# Editing a minibinder against a bacterial four-helix bundle protein

The target, a bacterial four-helix bundle protein or possibly one domain of it: MLLAQKVYKVTEALPDQERYGLTAQMRRAAVSVPSNIAEGAARASRKEFAQFLHHALGSLAELDTQLVLAEKLGWMGESGITADVERVRMVIYGLIRHLKKEPKDER

The starting minibinder, 81 residues long: SDDDDELILEIFAVIYKNIEKFSKEDILDIIEFAINHLKNILPNVEEEIKKNGGDEEDIEMAEFIKKMLKKSKKIYEKYAQ

Predicted complex (target, then binder):
Amino acid sequence: MLLAQKVYKVTEALPDQERYGLTAQMRRAAVSVPSNIAEGAARASRKEFAQFLHHALGSLAELDTQLVLAEKLGWMGESGITADVERVRMVIYGLIRHLKKEPKDER
Amino acid sequence: SDDDDELILEIFAVIYKNIEKFSKEDILDIIEFAINHLKNILPNVEEEIKKNGGDEEDIEMAEFIKKMLKKSKKIYEKYAQ
Repeated sequence: MLLAQKVYKVTEALPDQERYGLTAQMRRAAVSVPSNIAEGAARASRKEFAQFLHHALGSLAELDTQLVLAEKLGWMGESGITADVERVRMVIYGLIRHLKKEPKDER
Repeated sequence: SDDDDELILEIFAVIYKNIEKFSKEDILDIIEFAINHLKNILPNVEEEIKKNGGDEEDIEMAEFIKKMLKKSKKIYEKYAQ
């Protein structure tokens, strides 16, 4: 299941008055993650791919903060999505580091 | 277990959709990175299967990871020549 699908499902628990507030922001951030990865990959350039992966990291950080806020406000229980976001963040960060170093030096 | 491993796999699926647009050297680097992460995920899923006999979701996840590794190896061999 995509991260965005999970976020759409869990944000159903938020108050209706947040429909155009926190709910919309969380859903937008969640969709931006795969969108940035796909756009970066389509550019077919190590440097541009890394740039769009950084944008995806930004969206993950936004989503992570919004999930914590919703939990602290009592609108969501612990969903496990926060841990999912952290693992995804670490993979994306690792890939960025990989793309920014030179390919292996072979003689 | 589980949903976090599935999310990571979805990220690799998005990357693989465009992987052949990259240069040969970049394809090999990115695929090698993905293979290493897939190999790290598989033992976690297999441990869950062993611990509780595995539910259908865990078994399907292990099969999906194995299919992704097989696809990744084929891509790697195609461009490693």

The site was mostly helical. One stretch of the target ran from P34 through I37, A38, A41 and A42 to a loop and on to R46 and F49. Another ran from D84 and R87 through V88, V91 and L95 to H98 and L99, and the N-terminal M1, L2, L3 and K6 lay nearby. All structures and binding outcomes here were predicted, and none was measured.

## 1. K21E

K21E ranked worse than the starting design. It reversed a charge in the binder's first helix, but neither sequence could be placed on the target with confidence, so there were no reliable contacts to explain the drop.

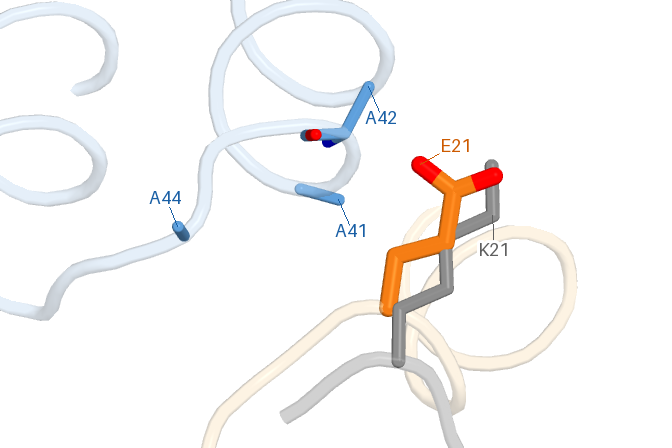
K21E near target A41, A42 and A44, with the old side chain in gray, the new one in orange and target residues in blue. Each close-up shows one of several predicted models, with close polar atoms joined by dashes; the text goes by what most predictions agree on, which may be fewer bonds.

## 2. E6D

With E6D, the design was expected to be a weaker binder than the start. This first-helix side chain kept its charge and lost a methylene. Aspartate generally suits helices less well than glutamate, but with both poses uncertain, that was only a possible cause.

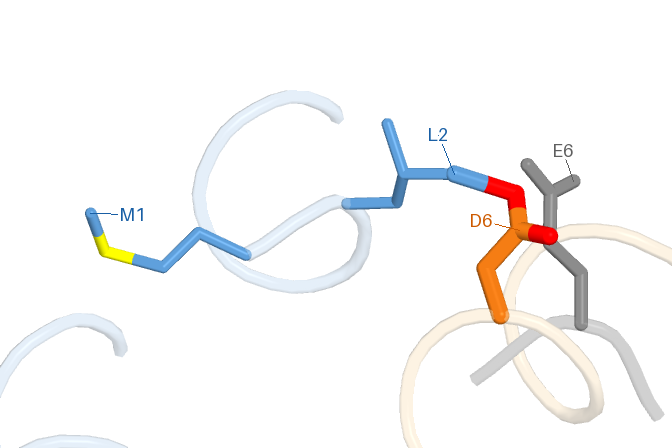
E6D with target M1 and L2.

## 3. D4R+D29E

The pair D4R+D29E ranked below the start. One edit reversed a charge in the binder's N-terminal loop, and the other lengthened an acid in its second helix. No dependable pose emerged, and their effects could not be separated.

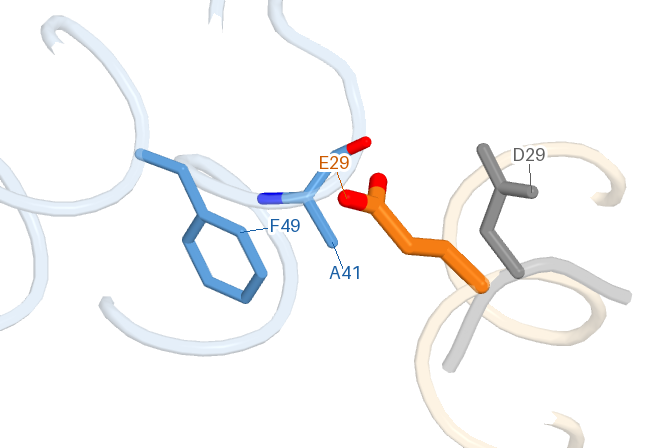
D29E near target A41 and F49, with the old binder superposed on the new pose.

## 4. E32F

E32F gave a weaker predicted binder. An aromatic ring replaced an acid in the second helix, but the binder's placement stayed uncertain, leaving no evidence that the ring had found a partner.

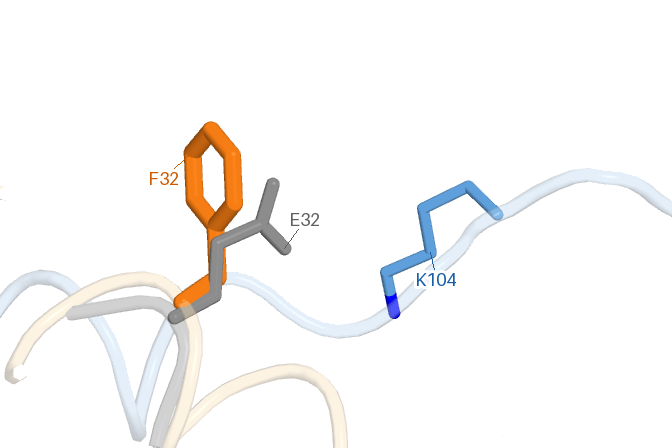
E32F with target K104.

## 5. F22Y

F22Y ranked worse, and the start remained the running best. The edit added a hydroxyl to a ring in the loop after the binder's first helix. Without a trustworthy pose, its cost could not be traced to a contact.

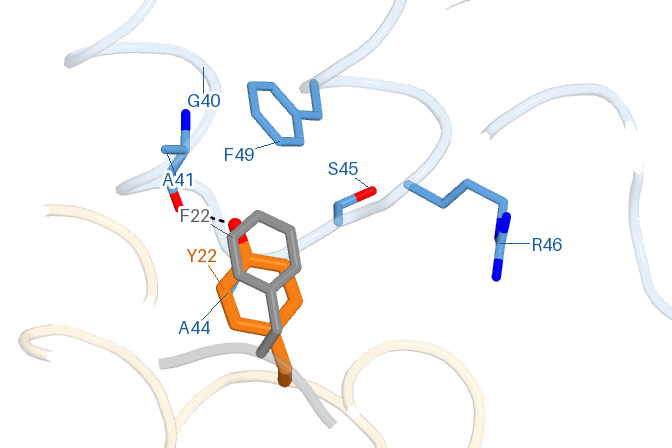
F22Y among target G40, A41, A44, S45, R46 and F49.

## 6. E10V+D29Y

Together, E10V+D29Y were expected to make a weaker binder. Each helix lost an acid in exchange for a more hydrophobic residue. The pose was still unresolved, and neither edit could be blamed individually.

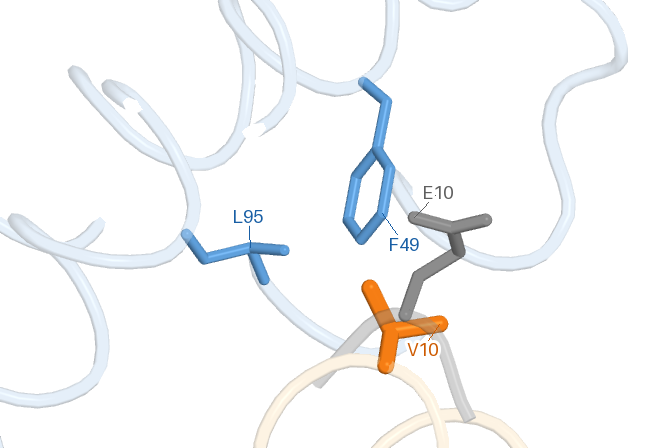
E10V near target F49 and L95, with the old binder superposed on the new pose.

## 7. D4G+L7S

D4G+L7S ranked better and became the running best. The binder now had a credible pose. The backbone of its loop residue G4 hydrogen-bonded to target D84, while S7, in the first helix, just grazed target L2, L3 and V88.

Both edits shrank side chains, which may have let this end of the binder settle against the target. Losing an acid near target D84 might also have helped, although D4R had removed it too, in a different pair, without benefit. The credit belonged to the two edits jointly.

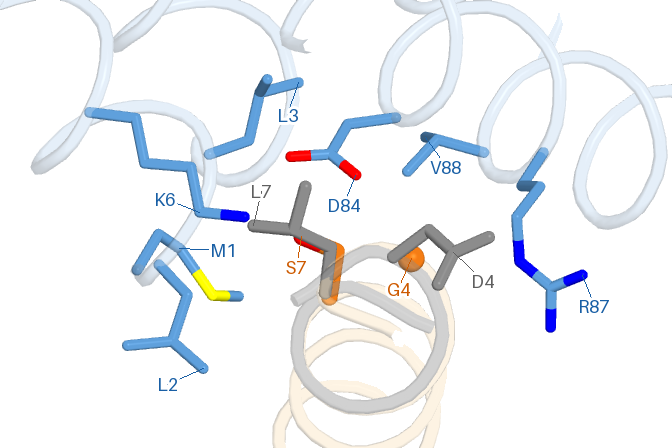
D4G+L7S among target M1, L2, L3, K6, D84, R87 and V88.

## 8. I30D

I30D was expected to be a much weaker binder than the running best. In the binder's second helix, I30 had rested against target F49 and L99. With aspartate there, the pose was no longer reliable. Most likely a carboxylate, costly to strip of water, could not replace a hydrocarbon against these nonpolar residues.

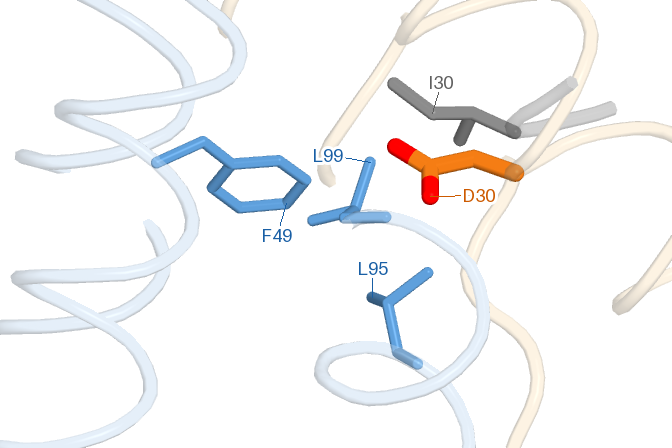
I30D near target F49, L95 and L99, with the variant superposed on the earlier design's pose.

## 9. I11L+F12L

The variant I11L+F12L ranked far worse. On the binder's first helix, I11 had packed against target I37 and V88, while F12 only brushed target V91. The variant lost its well-defined pose even though both positions stayed hydrophobic, suggesting that shape mattered. I11 had been the more engaged residue, but the pair did not isolate its role.

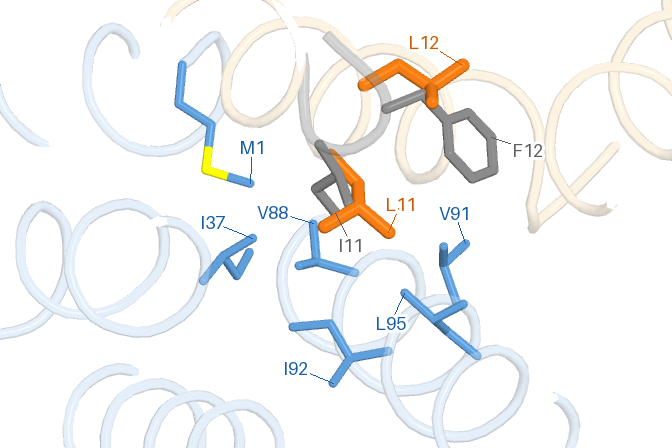
I11L+F12L among target M1, I37, V88, V91, I92 and L95.

## 10. E10Y

E10Y yielded a stronger predicted binder and was carried forward. In the first helix, the glutamate had leaned on target L2. Tyrosine kept that contact and also reached target P34. Aromatic rings pack well against proline, so the broader nonpolar contact plausibly explained the gain. The earlier valine here lacked that reach, but it had come with another edit and in a different background.

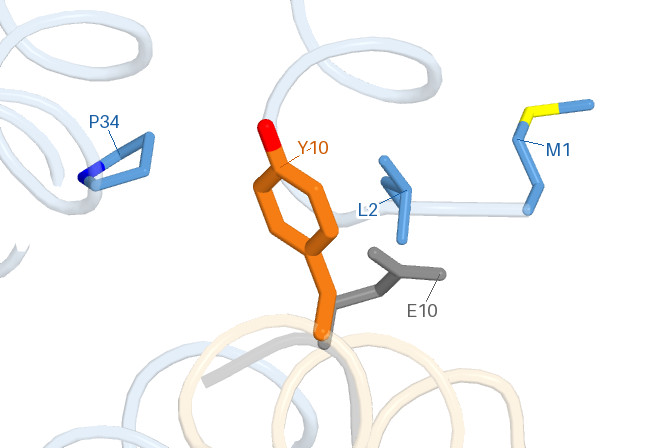
E10Y with target M1, L2 and P34.

## 11. I11V+N18A

I11V+N18A ranked far below the running best. Binder I11 had been nestled against target I37, V88 and I92, and N18, farther along the same helix, had lain on target A41 and A42. With both side chains shortened, the binder could no longer be placed confidently. Lost packing was a reasonable explanation, though either position could have been responsible.

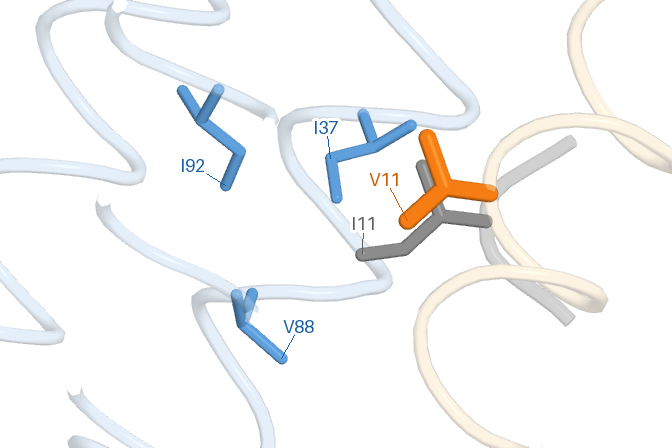
I11V with target I37, V88 and I92.

## 12. V14I

With V14I, the design was expected to be a stronger binder, and it took over as the running best. This first-helix valine had touched target I37 and A38. Isoleucine retained both and extended to target P34, probably filling the nonpolar surface more completely. The backbone hydrogen bond from binder G4 to target D84 disappeared, so the improved ranking did not depend on keeping it.

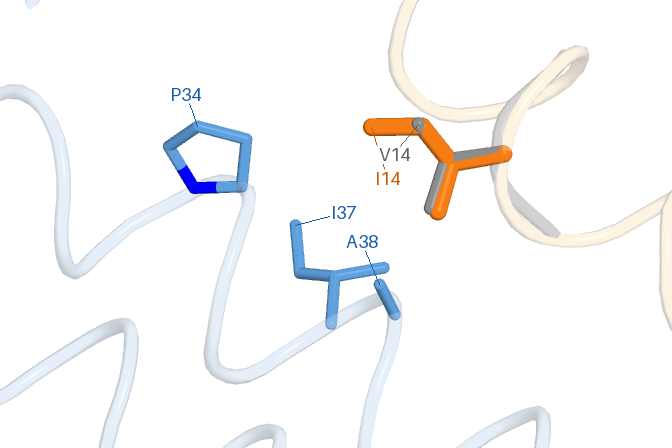
V14I with target P34, I37 and A38.

## 13. D5E

D5E ranked about the same and was not kept. Binder D5, at the start of the first helix, had formed a salt bridge with target R87, whereas the longer glutamate hardly met it. Binder D3 also lost its packing and salt bridge with target K6. In exchange, binder D2 gained hydrogen bonds to the target's M1 backbone and K6, and binder H37 packed against target V91. These changes may simply have offset one another.

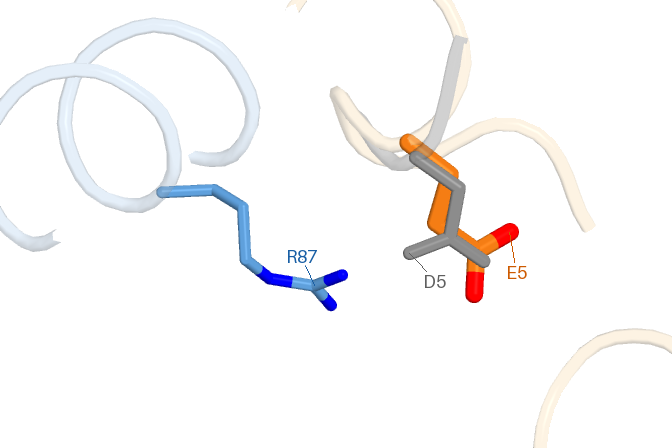
D5E with target R87.

## 14. H37E

H37E ranked better and joined the running best. In the binder's second helix, histidine and glutamate alike made only glancing contact with target V91. The contacts did not explain the improvement.

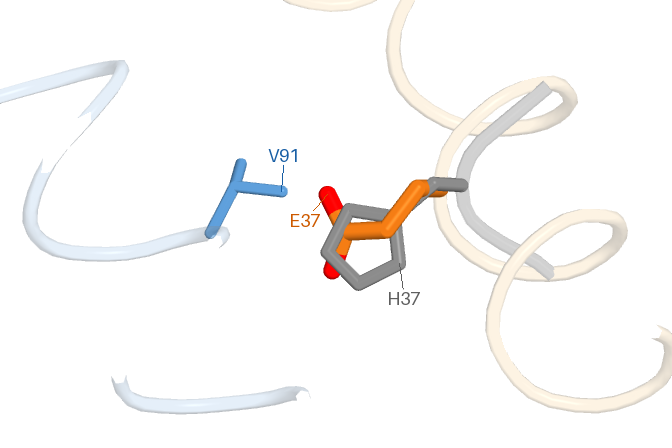
H37E with target V91.

## 15. F22Q

F22Q was predicted to make a far weaker binder. From the binder's loop, F22 had packed against target A41, A44 and F49. Glutamine instead hydrogen-bonded to the backbone of target A41 and R43, and binder N18 lost its packing on A41. The new hydrogen bonds apparently could not repay the loss of the ring. Since tyrosine had also ranked worse, albeit without a reliable pose, this position seemed to prefer a wholly nonpolar side chain.

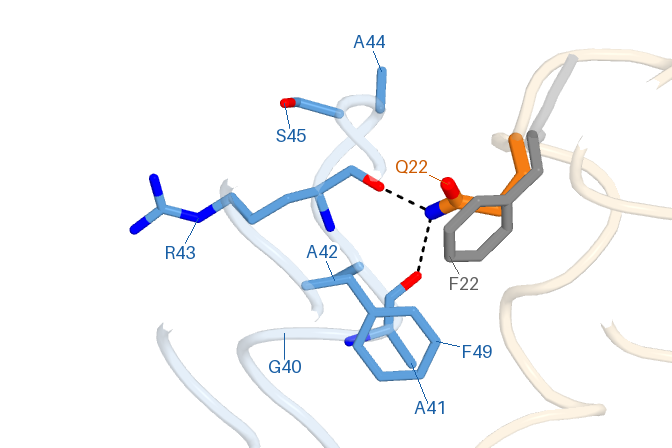
F22Q among target G40, A41, A42, R43, A44, S45 and F49.

## 16. F33I

F33I ranked worse and was dropped. The second-helix phenylalanine had spanned target V91, G94, L95 and H98, but isoleucine reached only L95 and H98. Binder D29 also lost its backbone hydrogen bond to H98. New packing appeared elsewhere, with binder I8 and I11 on target V88 and binder F12 on target V91, yet did not compensate. A flat ring probably covered the shallow surface at target G94 better than a branched side chain.

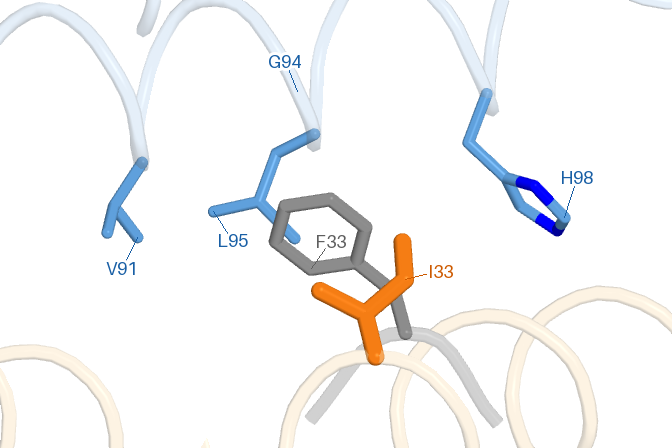
F33I with target V91, G94, L95 and H98.

## The final design and what the target wants

The best design carried D4G+L7S+E10Y+V14I+H37E. It ranked far better than the start and had a confidently predicted interface.

Its sequence: SDDGDESILYIFAIIYKNIEKFSKEDILDIIEFAINELKNILPNVEEEIKKNGGDEEDIEMAEFIKKMLKKSKKIYEKYAQ

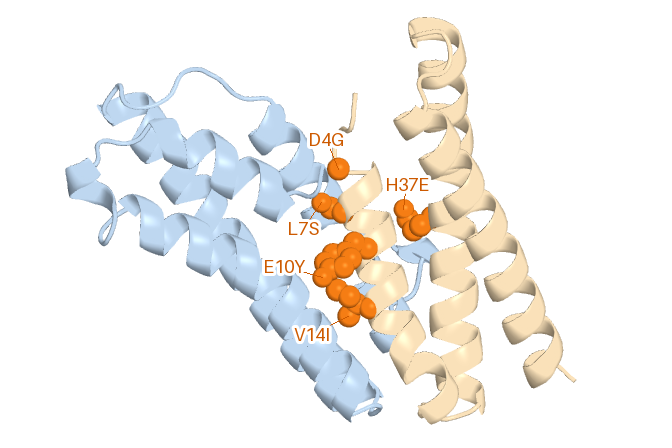
The final complex, with the target in pale blue, the binder in pale orange and side chains that differ from the start as orange spheres.

The predictions favored a continuous nonpolar face. On the binder's first helix, that meant an aromatic Y10 against target L2 and P34, and isoleucines at 11, 14 and 15 around target I37, with N18 lying over target A41 and A42. Binder F22 and I30 covered target F49, while F33 supplied a broad ring across target V91, G94, L95 and H98.

Near the binder's N-terminus, the small residues G4 and S7 were favored as a pair, with S7 ultimately hydrogen-bonding to the backbone of target L3. Acids flanked the nonpolar face, binder D5 pairing with target R87, and binder D26 and D29 with target R46, although none of these salt bridges was shown to be essential. Glutamate was preferred to histidine at binder position 37 for reasons that remained unclear.

The predictions argued most strongly against a charge at binder position 30, a polar replacement for the ring at 22, and the paired edits that reshaped or shortened I11 along with F12 or N18. Trading the ring at 33 for isoleucine was also disfavored. Above all, they favored side chains shaped to cover the target's nonpolar patches, even at the cost of a hydrogen bond.